Editing a minibinder against a YlbF family regulator

The binder covers a helical surface on a YlbF family regulator from Tumebacillus, where nonpolar side chains lie among glutamines and charged residues. It is 63 residues long and meets this surface with an N-terminal loop and two helices.

Target sequence: MSNALATHPVLAERAEQIGAMVTRSLEMSIFKQAERDLHQDGEAQSLIAELQQKQASGEEVDAVLDRLEGLDVVRHFTSAQQGLSEVIEHVTKILTATLSGRLDIVLEQEGGCCSSCPSTGCDGVSSAAGCTGSASTCSA

Starting binder: QPSPLSRSEIVAGLIFQHNLRQFAERRLEESGGSEEARRELEEARDRAYLAYLLQMVAARLAQ

The two are predicted to dock like this:
Amino acid sequence: MSNALATHPVLAERAEQIGAMVTRSLEMSIFKQAERDLHQDGEAQSLIAELQQKQASGEEVDAVLDRLEGLDVVRHFTSAQQGLSEVIEHVTKILTATLSGRLDIVLEQEGGCCSSCPSTGCDGVSSAAGCTGSASTCSA
Amino acid sequence: QPSPLSRSEIVAGLIFQHNLRQFAERRLEESGGSEEARRELEEARDRAYLAYLLQMVAARLAQ
Repeated sequence: MSNALATHPVLAERAEQIGAMVTRSLEMSIFKQAERDLHQDGEAQSLIAELQQKQASGEEVDAVLDRLEGLDVVRHFTSAQQGLSEVIEHVTKILTATLSGRLDIVLEQEGGCCSSCPSTGCDGVSSAAGCTGSASTCSA
Repeated sequence: QPSPLSRSEIVAGLIFQHNLRQFAERRLEESGGSEEARRELEEARDRAYLAYLLQMVAARLAQ
């Protein structure tokens, strides 16, 4: 929908703000620096090209990947990618939990506590999730 | 806690950034290499990589 932003302008603005926050995050900055360093390393680039060729031909890649993981620039890139991926995963999990929590809230009426205090207002609910553990009795 | 990247995700990420970088560099050369084109391609590359990571995370969470 090319006009989704016009249909829900406040939602679109908040979604754009989240994207901007990820783009401006420390994790994004570390990733961009690590990617630049990776690109400038001739040995890493030769091995990545070989990796791509072997994967495309269906050949085994373990030896090339082991060599790549031995390079500091590759380790830094992989670590930076992991960190950025964790930021994205965290945002996605919060959204999913909020949607699930709103479904629960709609079923029981809204309490409103989560909108004001991110560190204090929601922690008291975690013990109620213990009900999901009762199904594990058959395997223990 | 977030799951660490698997070996296949590491391979895919290395190949994706390599292809994306080569594509962006070729486009920059075709456009004459202006500073505006360079910045636009860097932003486009950043967005493409973030979209890639988002798809990977979404696939993990769907399992």

Every structure and outcome here is computed, and none comes from a binding experiment. Each mutant is compared with the parent, the best design so far. Edits always refer to binder positions.

Mutant 1. In the first helix, L14 rests against target L51, V74 and F77. What does L14M do? Prediction: The mutant scores level with the parent, which stays. Methionine keeps target V74 and F77 and trades L51 for L38 and I48, suggesting that either nonpolar side chain suits this patch.

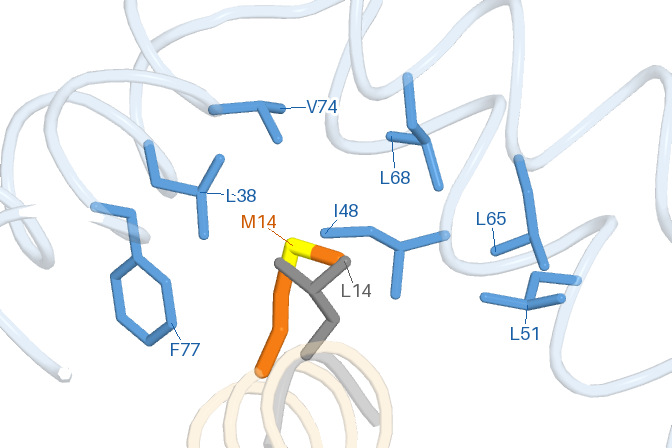
L14M near target L51, V74 and F77, with the old side chain gray, the new one orange and target residues blue. Only one of the repeated predictions is pictured each time, with dashes for its possible hydrogen bonds; the text follows the consensus of the predictions, so the two can differ.

Mutant 2. Q1 in the loop grazes target K93, Q17 in the first helix touches target L38 and F77, and L54 in the second meets target I88. How does Q1N/Q17V/L54H fare? Prediction: The combination is computed to be favorable and becomes the parent. N1 brushes target H90, V17 contacts target E35 and F77, and H54 stays on target I88. Valine may suit the neighboring aromatic ring better than glutamine, but no edit can be credited alone.

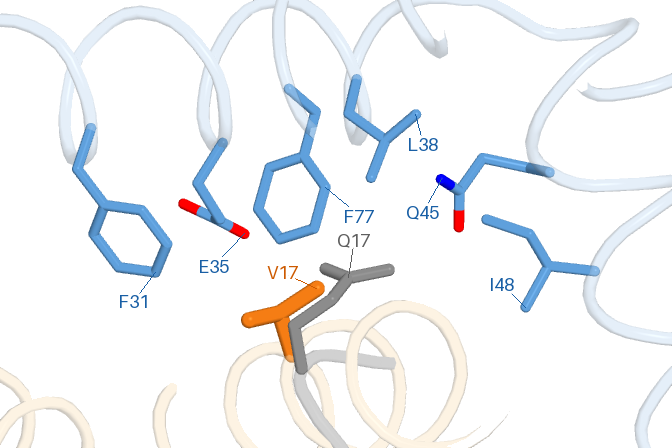
Q17V with target E35, L38 and F77.

Mutant 3. R21, in the first helix, forms a salt bridge with target E35 and leans on H39. What follows from R21F? Prediction: It scores far below the parent and is dropped. No reliable bound arrangement emerges, possibly because phenylalanine cannot pair with the acidic side chain.

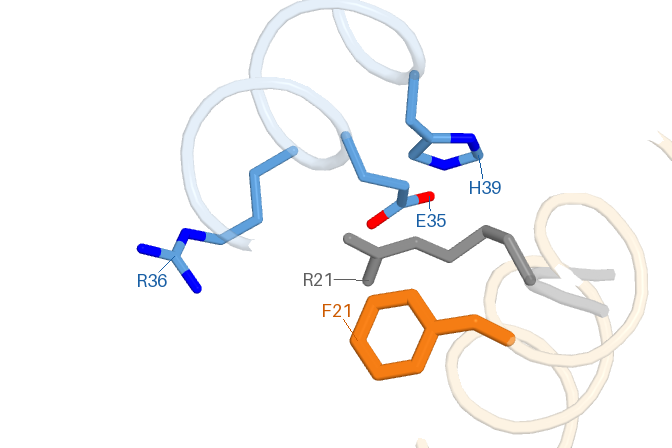
R21F laid onto the parent's pose, with target E35, R36 and H39.

Mutant 4. L5 in the loop touches target Q81 and Q82, hydrogen bonding to Q82 through its backbone. R7 in the first helix pairs with target D62, D66 and E69, and D46 in the second with target K32. What about L5H/R7N/D46Y? Prediction: This is expected to hurt greatly, so the parent stands. The binder shifts, and none of the new residues holds a consistent contact. Removing charge pairs on both helices is a plausible cause, though the loop edit may contribute.

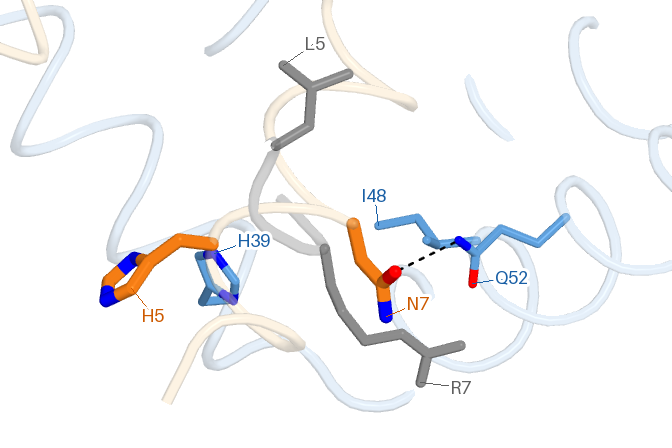
R7N and L5H, with the parent laid onto the new pose and target H39, I48 and Q52 drawn.

Mutant 5. Along the first helix, H18 hydrogen bonds to target Q45 and touches I48, while E25 hydrogen bonds to target H39. How does H18Y/E25N compare? Prediction: It scores above the parent and replaces it. Y18 lies across target Q45, I48 and A49, N25 only skims target H39, and binder R45 regains a salt bridge to target E35. The larger ring may cover this surface better, although the edits are not tested separately.

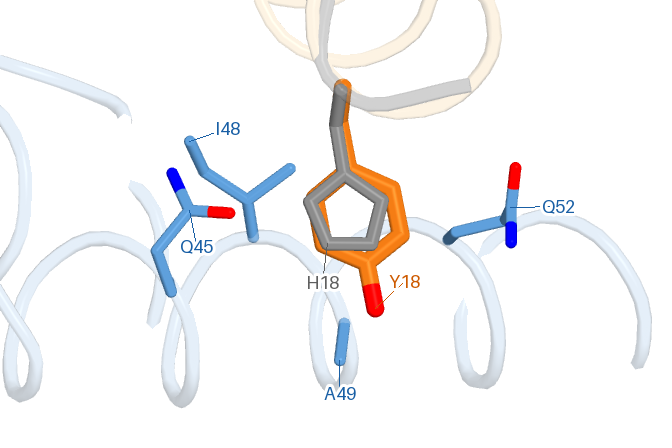
H18Y with target Q45, I48 and A49.

Mutant 6. V11 in the first helix contacts target L51 and L65, and L14 now touches target L38, I48, V74 and F77. What is the effect of V11A/L14M? Prediction: The pair is computed to be neutral and is not kept. Alanine scarcely reaches the two leucines, while methionine swaps target L38 for L68. This nonpolar patch seems to tolerate some repacking.

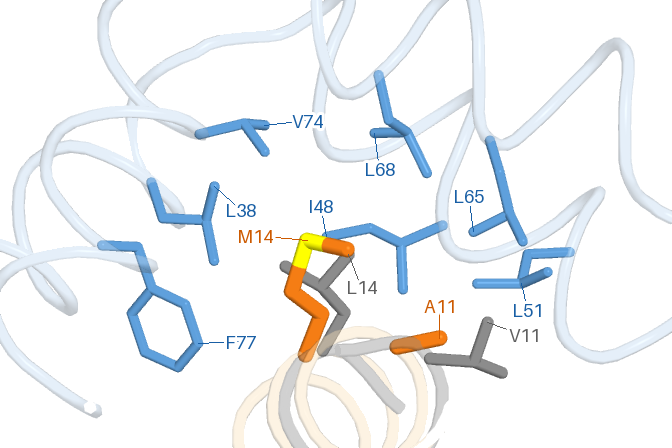
L14M and V11A with target L51, L65, L68, V74 and F77.

Mutant 7. Loop residue L5 sits against target Q81 and Q82, with its backbone bonded to Q82. What does L5Y bring? Prediction: The edit is computed to be unfavorable, and leucine stays. Tyrosine touches both glutamines and hydrogen bonds to target S85, but the backbone bond disappears, as does the bridge from binder R45 to target E35. The ring may unsettle the loop.

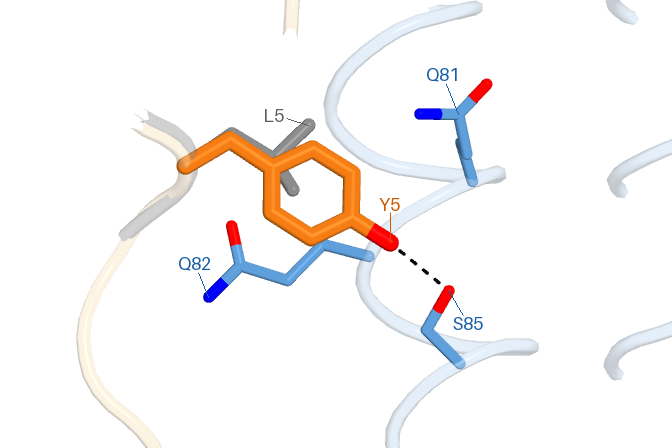
L5Y with target Q81, Q82 and S85, the parent laid onto the new pose.

Mutant 8. R7 faces acidic target D62, D66 and E69, and I15, two turns along, touches target L51 and Q52. How does R7E/I15F turn out? Prediction: It scores far below the parent and is discarded. The model finds no dependable placement. Glutamate would likely be repelled by the acidic cluster, though crowding by phenylalanine could also matter.

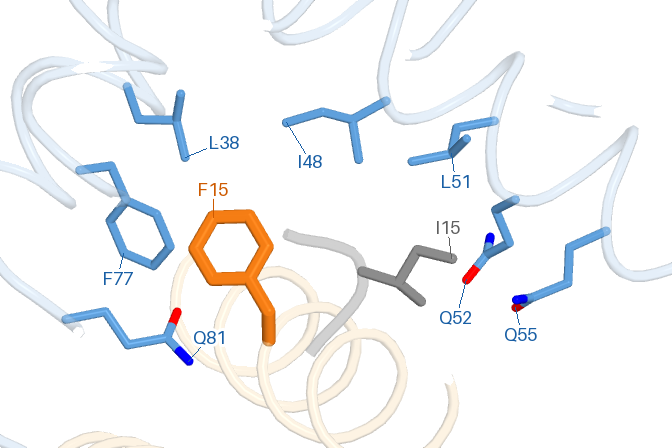
I15F laid onto the parent's pose, with target L51, Q52 and Q55.

Mutant 9. In the second helix, Y49 contacts target M28, F31 and K32 and hydrogen bonds to E35, while V57 touches target S85, I88 and E89. What happens with Y49Q/V57Y? Prediction: The pair is expected to hurt and is set aside. Q49 retains only target F31, and Y57 leaves target S85 and I88 to lie on E89 and T92. Lost nonpolar packing at either position could be responsible.

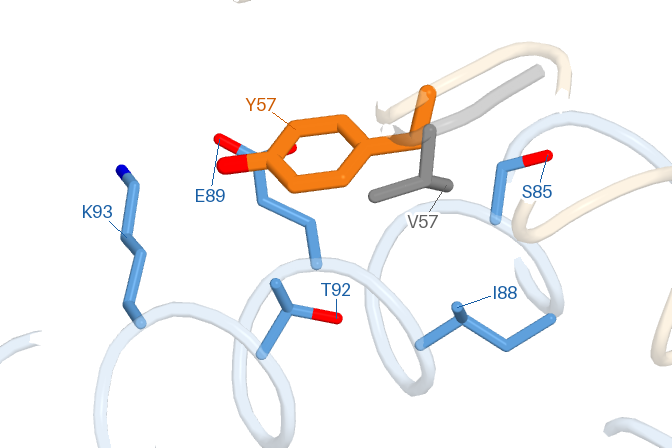
V57Y with target S85, I88, E89 and T92.

Mutant 10. On the same helix, E42 grazes target K32 and R36, L50 meets target V22, M28 and L84, and L53 meets target F31, Q81, L84 and I88. What comes of E42L/L50H/L53R? Prediction: This is computed to be strongly unfavorable, so the parent remains. No convincing complex is obtained. Placing polar or charged groups against a largely nonpolar surface is a likely cost, but the edits cannot be separated.

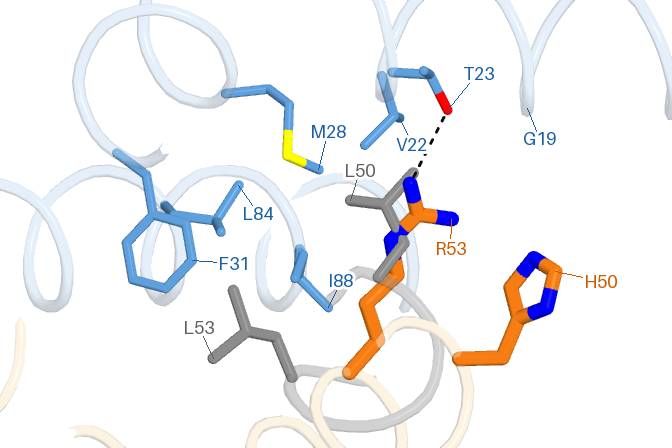
L53R and L50H with target V22, M28, F31, L84 and I88.

Mutant 11. V11 nestles against target L51 and L65. What does V11A do alone? Prediction: No real change is expected, and valine is retained. Alanine touches both leucines in this model, so valine's extra bulk appears to add little.

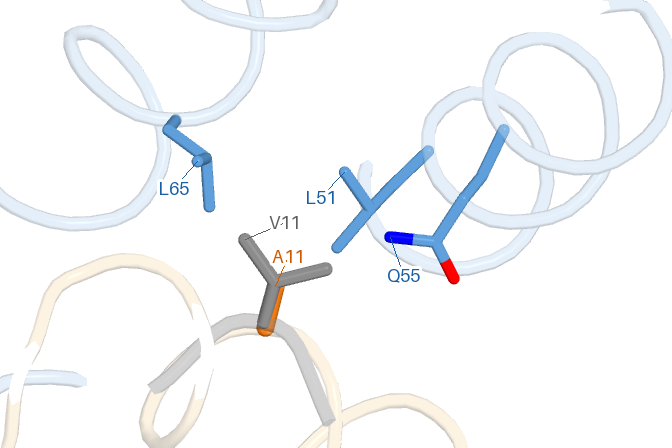
V11A with target L51, Q55 and L65.

Mutant 12. In the second helix, D46 touches target M28 and forms a salt bridge with K32, while A62 has no regular partner. Where does D46S/A62T land? Prediction: It scores about even with the parent and is not adopted. Serine hydrogen bonds to target K32, and T62 remains unengaged. A neutral polar group can apparently stand in for the charge at 46.

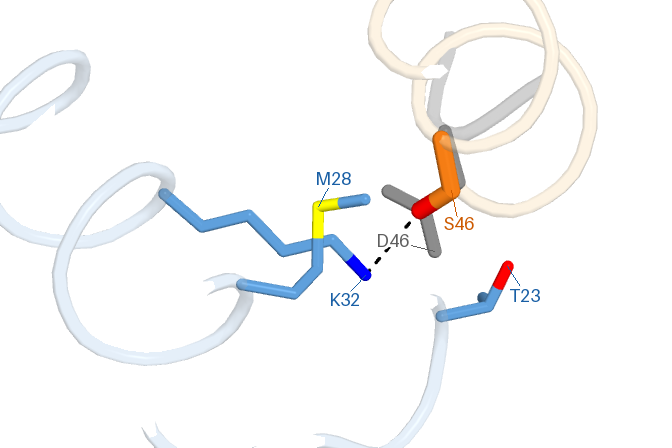
D46S with target T23, M28 and K32.

Mutant 13. L53 lies among target F31, Q81, L84 and I88. What is the result of L53Y? Prediction: The edit is expected to help, giving a new parent. Tyrosine gives up target I88 but keeps the others and adds a hydrogen bond to Q81. Nearby, binder D46 gains target T23 and binder L50 gains target G19, each shedding some earlier packing. A ring with a polar tip probably suits this partly nonpolar, partly polar site.

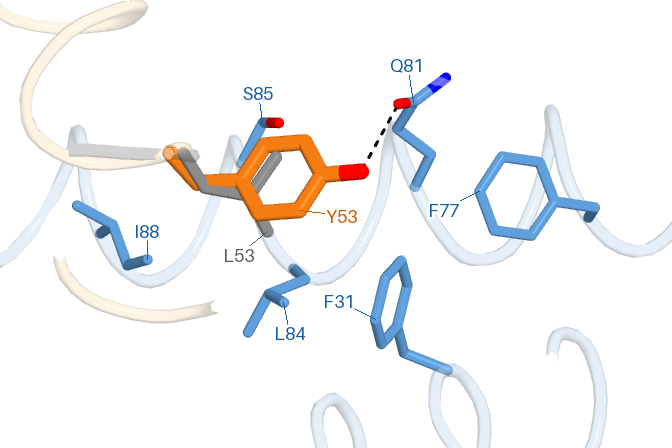
L53Y with target F31, Q81, L84 and I88.

Mutant 14. In the first helix, V17 touches target E35 and F77, and Y18 covers target Q45, I48 and A49. How does V17M/Y18R perform? Prediction: It falls far below the parent and is left behind. M17 adds target F31, while R18 leaves target Q45 and hydrogen bonds to Q52. Binder L14 loses target L38, and binder R45 its salt bridge. Removing the ring may matter, but these modest contact changes do not explain so large a drop.

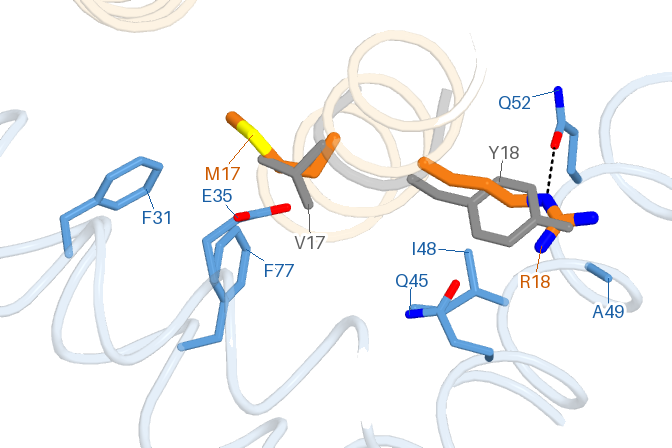
Y18R and V17M with target F31, Q45, I48, Q52 and F77.

Mutant 15. L14 now touches target L38, I48, L51, V74 and F77. What does L14M do in this setting? Prediction: The computed effect is negligible, and leucine stays. Methionine holds only target V74 and F77. Every version of this position touches that pair, which may be the packing that matters.

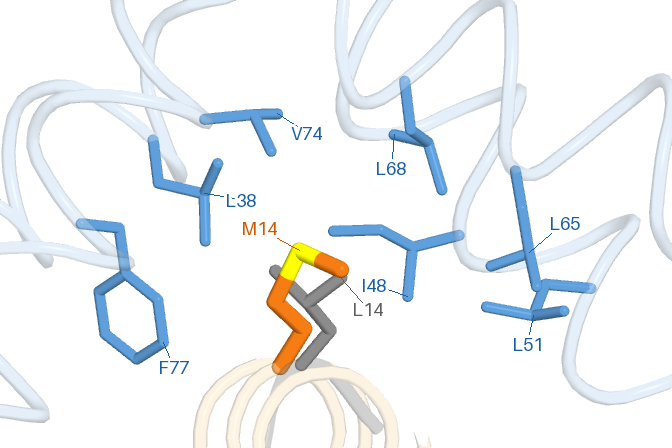
L14M with target L38, I48, L51, V74 and F77.

Mutant 16. R45, in the second helix, forms a salt bridge with target E35. What follows from R45M? Prediction: The mutant scores on a par with the parent, which is kept. Methionine finds no lasting contact. The bridge seems dispensable, perhaps because binder R21 also pairs with target E35.

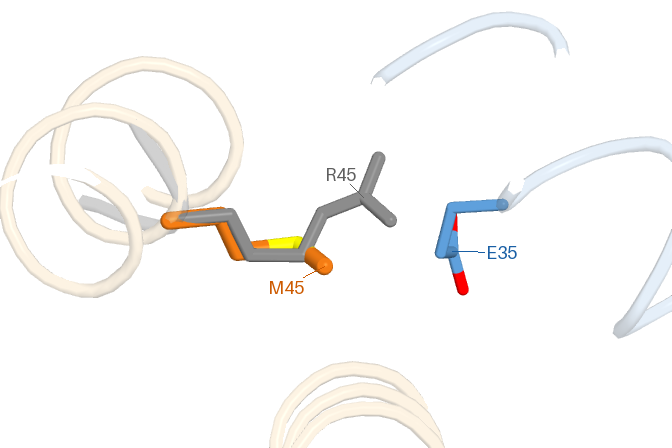
R45M with target E35.

Mutant 17. V11 contacts target L51 and L65, while F23, also in the first helix, has no settled target contact. What about V11A/F23E? Prediction: The pair is expected to make little difference and is not carried forward. Alanine keeps target L65, E23 stays off the target, and the bridge from binder R45 lapses. Neither edited side chain seems essential.

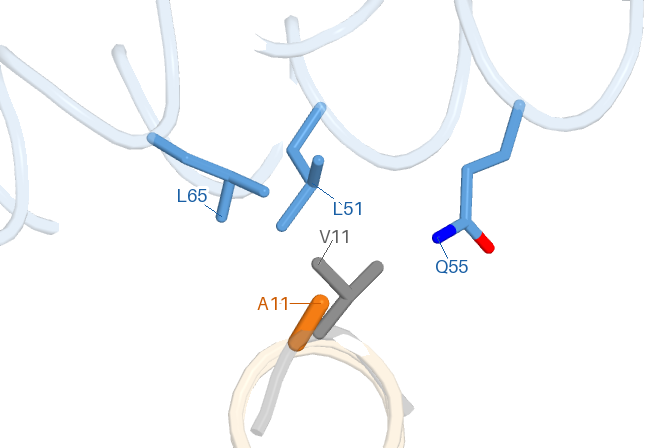
V11A with target L51, Q55 and L65.

The best design overall is mutant 13, carrying Q1N/Q17V/H18Y/E25N/L53Y/L54H. It scores far above the starting binder, and its interface is modelled with confidence.

Final binder: NPSPLSRSEIVAGLIFVYNLRQFANRRLEESGGSEEARRELEEARDRAYLAYYHQMVAARLAQ

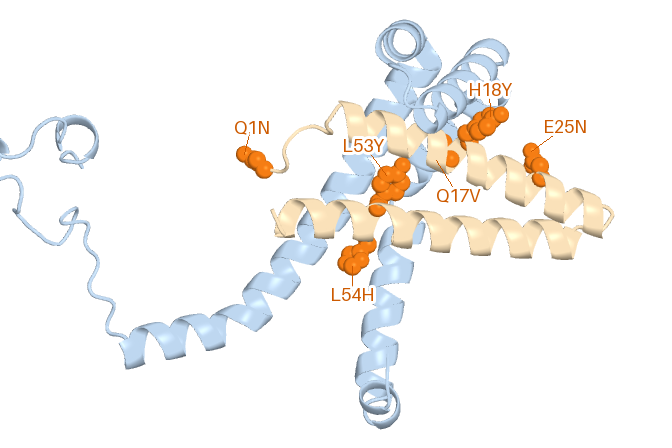
The final complex, with the target pale blue, the binder pale orange and side chains that differ from the start as orange spheres.

For this target, the predictions favor nonpolar packing from both helices, supported by well-placed polar groups. The clearest single gain is tyrosine at binder 53, touching target F31 and L84 and bonding to Q81. Binder 21 favors arginine beside target E35, binder 5 favors leucine over tyrosine, and binder 14 takes leucine or methionine against target V74 and F77.

Combined edits suggest, less firmly, keeping binder R7 at the acidic cluster, V17 by target F77, Y18 over target I48, Y49 and L50 by target M28, and V57 on target I88. Binder positions 11, 23, 45 and 62 tolerate the edits tried, and 46 accepts serine. The predictions argue against phenylalanine at 21 and, more tentatively, against removing the positive charge at 7 or introducing histidine at 50 together with arginine at 53.